Q: How does a small protein grip a surface that mixes greasy side chains with acidic groups and exposed loop backbone? That is the problem at this site on a DUF1877 family protein from Bacillales.

The target sequence: MGMIGYLQQLPMTQLNSLIARVDELGGVIIHEPFEEEVLDIDKAWHGIHFLLNGSSFGRKEPYENVILGGTPIGADEGYGPARYLTAEQVNDVSAALAQLSSDELESRFDPAGLSAESVYPSNSDWNDEDDKEYVLSYYTAVADYYRSAASKGYGMLLYLL

The starting 63-residue minibinder: MNFWEKLLKQLTEEERKNVLKEVFPDAKELVEGLTPEEGGELLENSDREAEKKFFRLFWETIQ

Computed backbone of the complex, before any changes:
Amino acid sequence: MGMIGYLQQLPMTQLNSLIARVDELGGVIIHEPFEEEVLDIDKAWHGIHFLLNGSSFGRKEPYENVILGGTPIGADEGYGPARYLTAEQVNDVSAALAQLSSDELESRFDPAGLSAESVYPSNSDWNDEDDKEYVLSYYTAVADYYRSAASKGYGMLLYLL
Amino acid sequence: MNFWEKLLKQLTEEERKNVLKEVFPDAKELVEGLTPEEGGELLENSDREAEKKFFRLFWETIQ
Repeated sequence: MGMIGYLQQLPMTQLNSLIARVDELGGVIIHEPFEEEVLDIDKAWHGIHFLLNGSSFGRKEPYENVILGGTPIGADEGYGPARYLTAEQVNDVSAALAQLSSDELESRFDPAGLSAESVYPSNSDWNDEDDKEYVLSYYTAVADYYRSAASKGYGMLLYLL
Repeated sequence: MNFWEKLLKQLTEEERKNVLKEVFPDAKELVEGLTPEEGGELLENSDREAEKKFFRLFWETIQ
């Protein structure tokens, strides 16, 4: 058990509808029918955020929005409310991620840094090659998911359960 | 240092006390006196509902 990260791309028409209807839905929006598959990134969310932003809760626009950014929507559905990104924000994220080579991101995987920043989960051994591959493979899934969303002019929902 | 202690260290002393009192309302006097290290250990050993409430309040506070 642990804090699990989720990304859900959706058309802006649906996102705007959810924003307008969130109180009517009792504040719970993540169980709505979505056409696109949700991306489950397991516990990798914090490692990805660290690699992109340079620290546990760093904020480097637009990288701050990839995992932990966005605008709150609805009630606390787990570890805080879901947060949304507009299509413009998704485009900015996708463009920025496209500029990062896999070699550059891998070079940022600094086990001492991850440990010093207490990157979730607390019991990880960041010197373990399997934990490194785990974070990097999920990053690739995240980048692909943002590219897909951007290509369709979609927004994004981000949440931790 | 565990993940929760790291979060507590992002907060001012007043913010930390207020957040912990809200998460553990039946133990306000106890949690008000905790260091970030002690609070982190408390949260590490707390149930999922306490963890969820803490993380929401933390994020609202640093926004």

A: It has to cover the nonpolar parts without stranding polar groups away from water. Every structure and binding effect discussed here is computed, not measured. Each variant is compared with the parent sequence, the best design so far.

Q: Phe3, in the binder's first helix, touches target Met3, Trp45, His46, Phe57 and Tyr120, and its backbone hydrogen-bonds to Ser122. What would you anticipate from Phe3→Ile?

A: A decline in predicted binding. No reliable pose emerges, but a smaller, branched side chain probably cannot replace the ring among those aromatics.

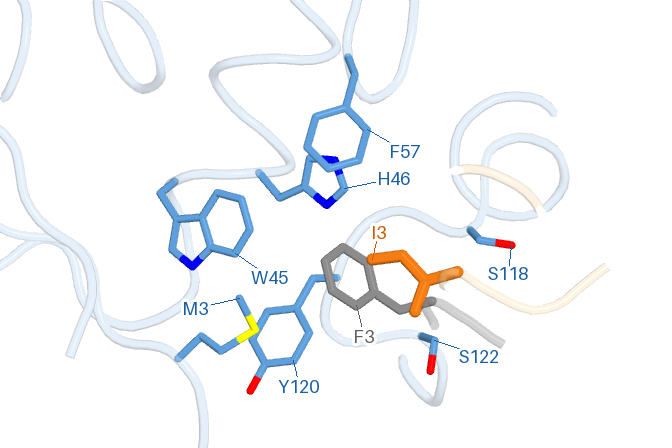
Phe3→Ile, with the old side chain gray, the new one orange, and target residues, including Trp45, His46 and Tyr120, blue. Each close-up shows one of several predicted models, with close polar atoms joined by dashes; the description keeps to bonds found in a majority of the models.

Q: Binder Lys6 lies against target Glu117 and Ser118, forming a salt bridge with the glutamate. Tell me what Lys6→Met does to affinity.

A: It raises predicted affinity and joins the parent sequence. Methionine touches target Ser56, Phe57 and Ser118, and that packing apparently outweighs the lost salt bridge.

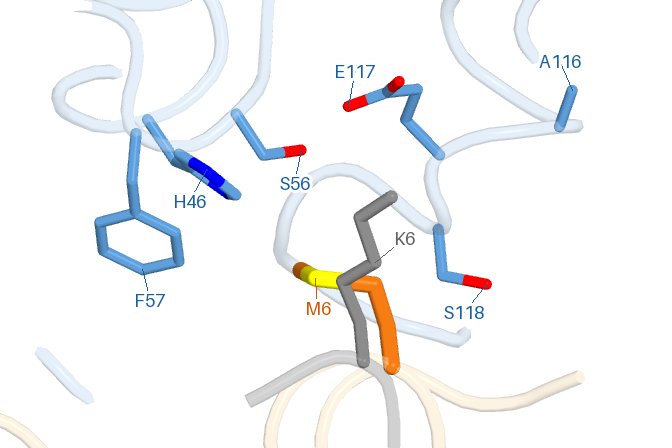
Lys6→Met beside target Ser56, Phe57, Glu117 and Ser118.

Q: Does replacing that methionine, through Met6→His, disrupt association?

A: No, modelled association is about the same, and Met6 stays. Histidine hydrogen-bonds to target Ser56 and the Glu117 backbone, perhaps compensating for leaving Phe57.

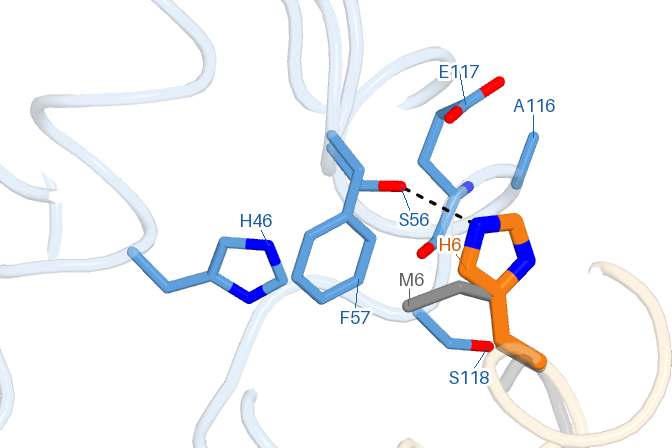
Met6→His beside target Ser56, Phe57, Glu117 and Ser118.

Q: Binder Glu44 grazes target Ser122, while binder Arg56 forms a salt bridge with target Asp76. Should a variant with Glu44→Lys and Arg56→Glu bind worse than the parent sequence?

A: Yes, it is predicted to. Lys44 finds no lasting partner, and Glu56 puts negative charge beside target Asp76. Repulsion is a likely cause, though the mutations are not separated.

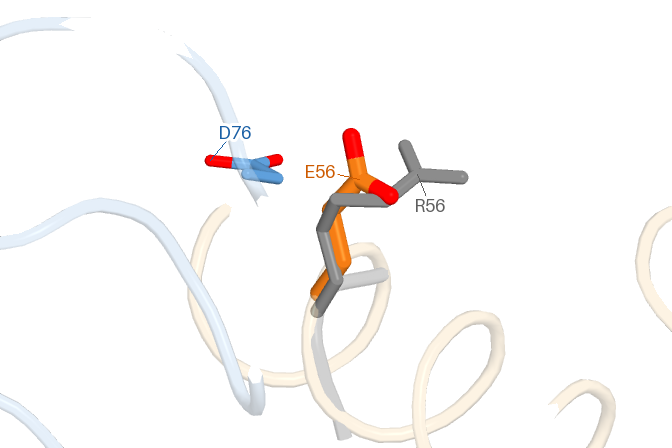
Arg56→Glu beside target Asp76.

Q: Binder Phe3 sits against target Trp45, His46 and Tyr120, and Phe58, in the binder's fifth helix, meets target Phe57. Hypothetically, would Phe3→Leu with Phe58→Tyr make binding worse or better?

A: Far worse, by prediction, with no dependable pose. Losing the ring at position 3 may matter, but either mutation could contribute.

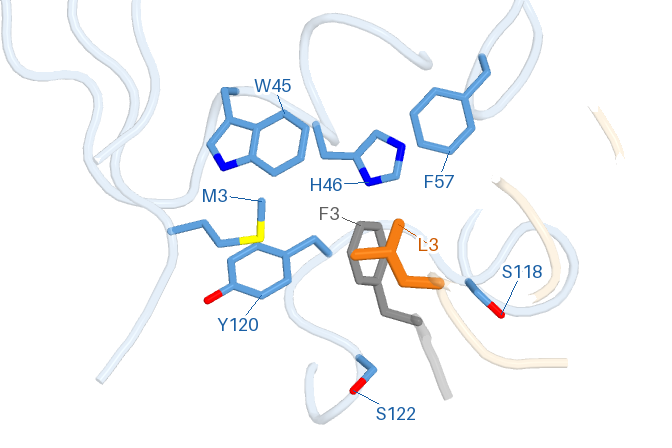
Phe3→Leu among target Trp45, His46, Phe57 and Tyr120.

Q: Binder Phe55 rests on target Met3, Tyr79 and Leu160. What would you expect from Phe55→Tyr together with Phe3→Leu?

A: A large decline in computed binding. The binder's placement is uncertain, so I can only infer a cost from shrinking one side chain, burying a hydroxyl on the other, or both.

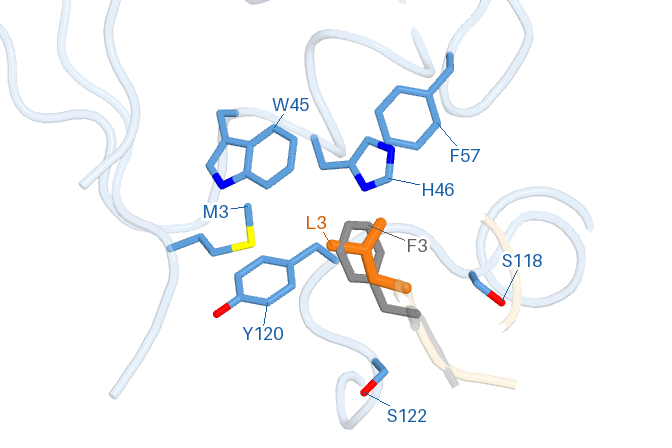
Phe3→Leu near target Met3, Trp45, His46 and Tyr120.

Q: Binder Lys52 lies along target Gly78 and Tyr79, and binder Glu44 only brushes target Ser122. What do Glu44→Asp and Lys52→Leu do to affinity?

A: They lower predicted affinity sharply, leaving no trustworthy contacts to explain why. Leucine may fit that loop poorly, or aspartate may weaken the binder's fourth helix.

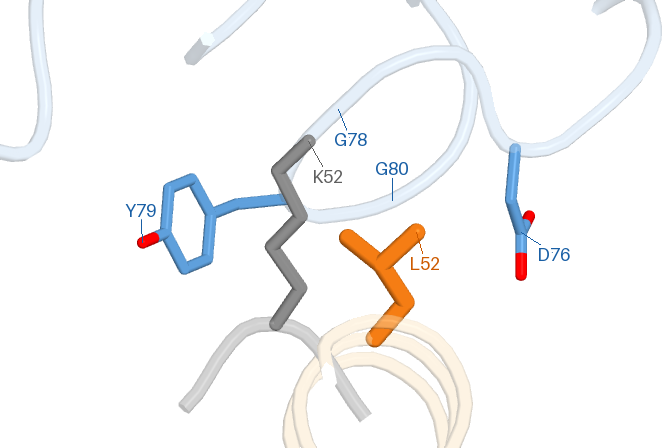
Lys52→Leu beside target Gly78 and Tyr79.

Q: Binder Phe3 faces the target's aromatic cluster, and binder Met6 touches target Ser56, Phe57 and Ser118. Does Phe3→Asn with Met6→Phe disrupt association?

A: Yes, severely in the prediction, and no convincing arrangement appears. Small, polar asparagine probably suits the cluster badly; the separate effect of Phe6 is unknown.

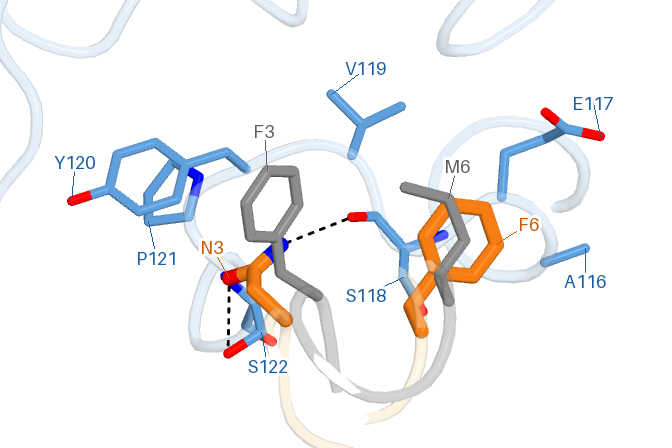
Phe3→Asn and Met6→Phe near target Glu117, Ser118, Tyr120 and Ser122.

Q: Should Phe55→Leu alone, at the contact with target Met3, Tyr79 and Leu160, give weaker binding than the parent sequence?

A: Yes, predicted binding is far weaker, without a settled pose. Leucine is also hydrophobic, which suggests that the ring's size and flat shape matter.

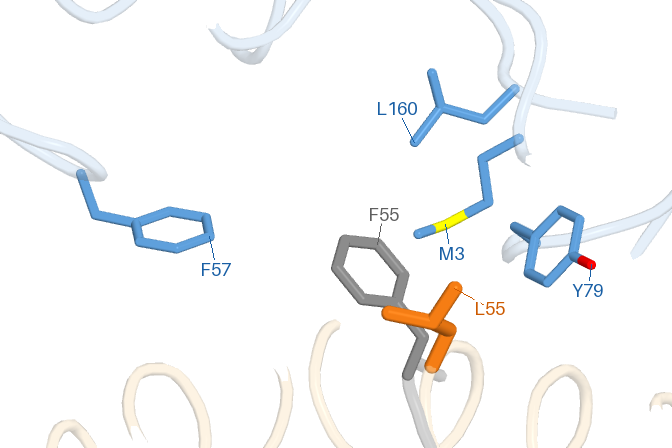
Phe55→Leu among target Met3, Phe57, Tyr79 and Leu160.

Q: Binder Arg56 still pairs with target Asp76. Would Arg56→Ser make binding worse or better?

A: Better, as modelled, so it is carried forward alongside Met6. Serine hydrogen-bonds to target Asp76 and the backbone of Gly78 and Gly80. A short hydroxyl side chain seems to fit this loop better than a long, charged one.

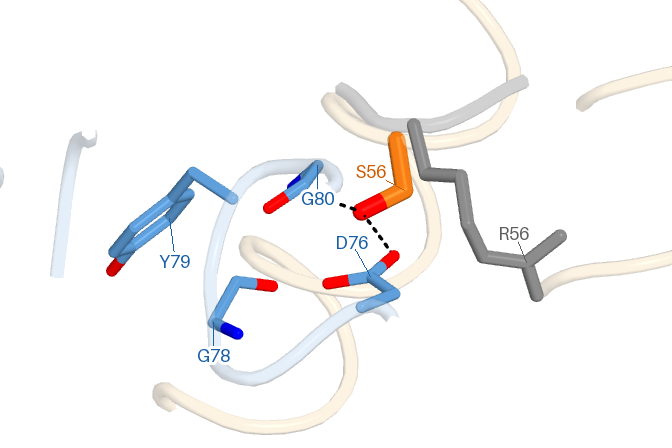
Arg56→Ser beside target Asp76, Gly78 and Gly80.

Q: Binder Arg48 hydrogen-bonds to the target's Gly2 backbone and to Tyr79, which it also leans on. What would you anticipate from Arg48→Gln?

A: Essentially no change in predicted binding, so Arg48 stays. Glutamine keeps the hydrogen bond to target Tyr79, suggesting that arginine's other contacts add little.

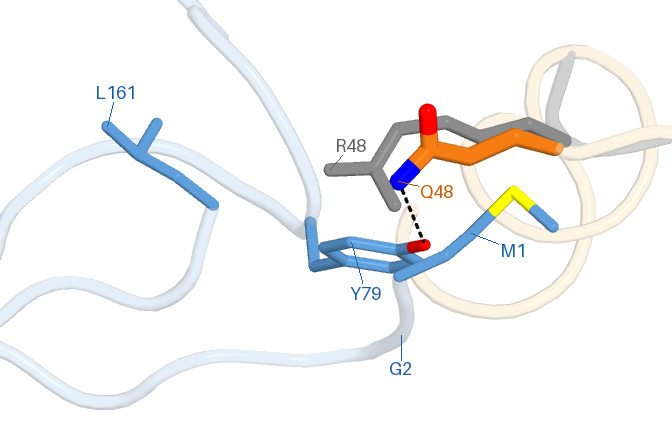
Arg48→Gln near target Gly2 and Tyr79.

Q: Binder Leu7 and Trp59 both touch target Phe57, and the tryptophan also reaches target Leu68. Tell me what Leu7→Val with Trp59→Met does to affinity.

A: The pair raises computed affinity, and both enter the parent sequence. Each still touches target Phe57, though the Leu68 contact goes. Binder Phe3, Gln10 and Phe55 now reach Phe57 too. Smaller side chains may let the helices close around that ring, but neither mutation can be credited alone.

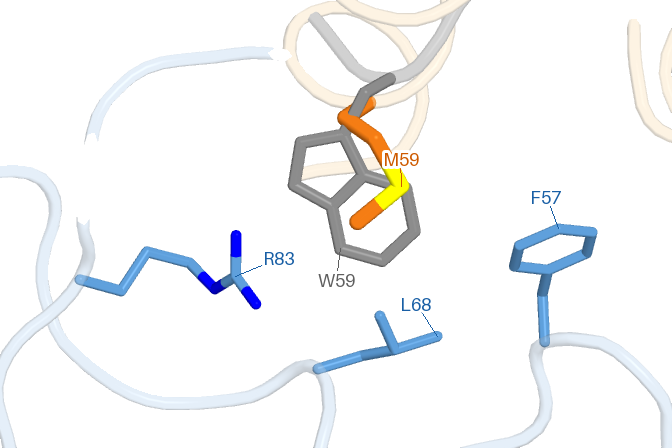
Trp59→Met near target Phe57, Leu68 and Arg83.

Q: Does Lys52→Arg, where lysine lies along target Gly78 and Tyr79, disrupt association?

A: No, predicted association is essentially unaffected, and Lys52 stays. Arginine touches the same residues, so either long, positive side chain seems to serve.

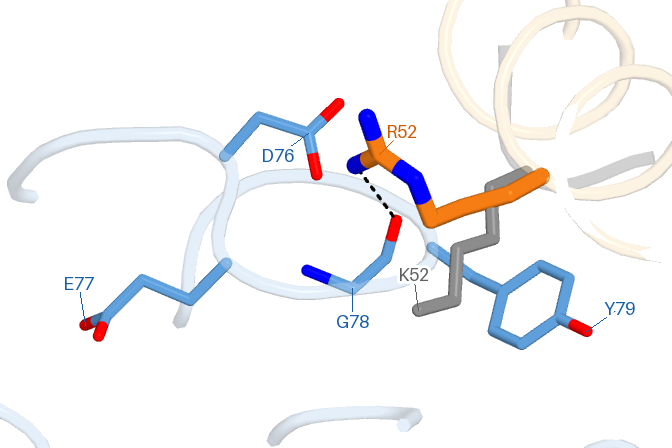
Lys52→Arg beside target Gly78 and Tyr79.

Q: Binder Phe58 leans on target Phe57. Should a variant with only Phe58→Tyr bind worse than the parent sequence?

A: Yes, it is expected to. Tyrosine still meets target Phe57, but binder Met59 and Ile62 lose contact with it. The hydroxyl may shift how this helix sits.

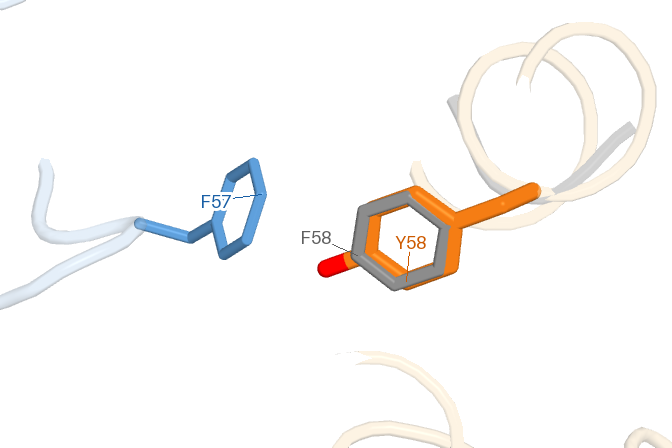
Phe58→Tyr beside target Phe57.

Q: Binder Phe3 now touches target Trp45, His46, Phe57 and Tyr120, while binder Arg48 bonds to target Gly2 and Tyr79. Would Phe3→Tyr with Arg48→Trp be worse or better?

A: Far worse for modelled binding. Tyrosine hydrogen-bonds to target His46 but loses Trp45, Phe57 and the backbone bond to Ser122. Tryptophan trades arginine's hydrogen bonds for contact with target Met1. Either change could be responsible.

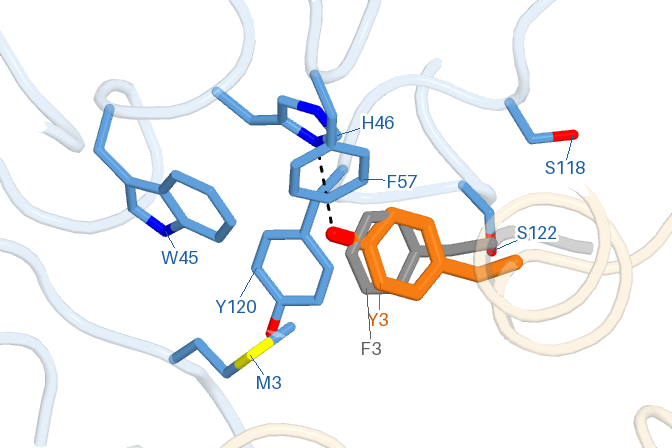
Phe3→Tyr among target Trp45, His46, Tyr120 and Ser122.

Q: With Arg48 bonded to target Gly2 and Tyr79, what would you expect from Arg48→Gln in the current parent sequence?

A: Again, essentially no predicted change, and Arg48 remains. Glutamine keeps the bond to target Tyr79, which may be enough.

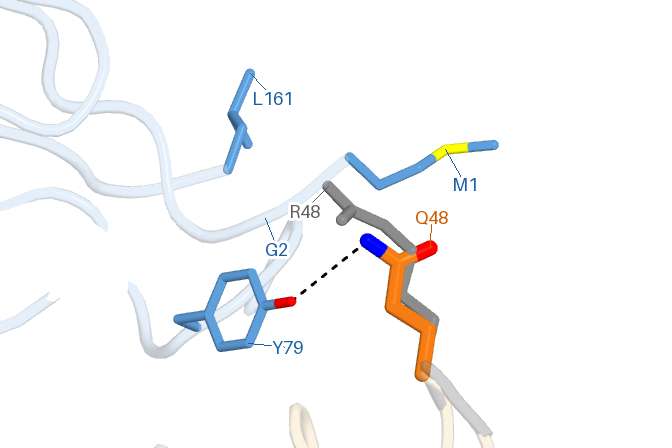
Arg48→Gln near target Met1, Gly2, Tyr79 and Leu161.

Q: Which design comes out best overall?

A: The one carrying Lys6→Met, Leu7→Val, Arg56→Ser and Trp59→Met. It is predicted to bind far better than the start, with a confidently modelled interface.

Its sequence: MNFWEMVLKQLTEEERKNVLKEVFPDAKELVEGLTPEEGGELLENSDREAEKKFFSLFMETIQ

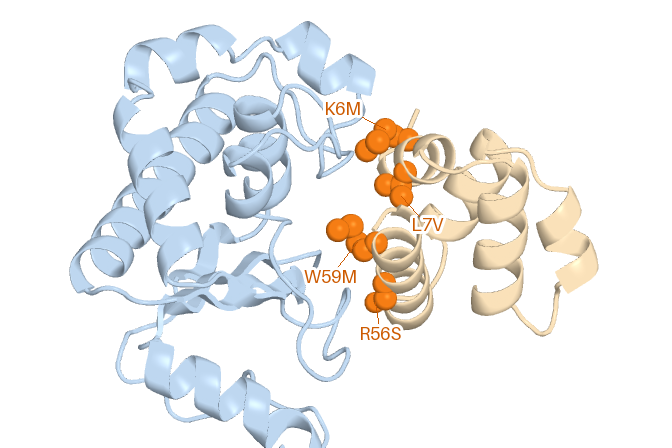
The final complex, with the target pale blue, the binder pale orange, and side chains that differ from the start as orange spheres.

Q: What does this target want from a binder?

A: The predictions favor phenylalanine at binder position 3, against target Trp45, His46 and Tyr120, and at 55, against target Met3, Tyr79 and Leu160. They also favor surrounding target Phe57 with nonpolar side chains, here binder Met6, Val7, Phe58 and Met59, although histidine does about as well at 6.

Along the target loop from Asp76 to Gly80, they favor a small hydrogen-bonding serine at binder position 56, and accept lysine or arginine at 52 and arginine or glutamine at 48.

They argue against aliphatic replacements at 3 or 55 and an added hydroxyl at 58. Polar groups at 3 and negative charge at 56 also look unfavorable, though that evidence comes only from paired mutations.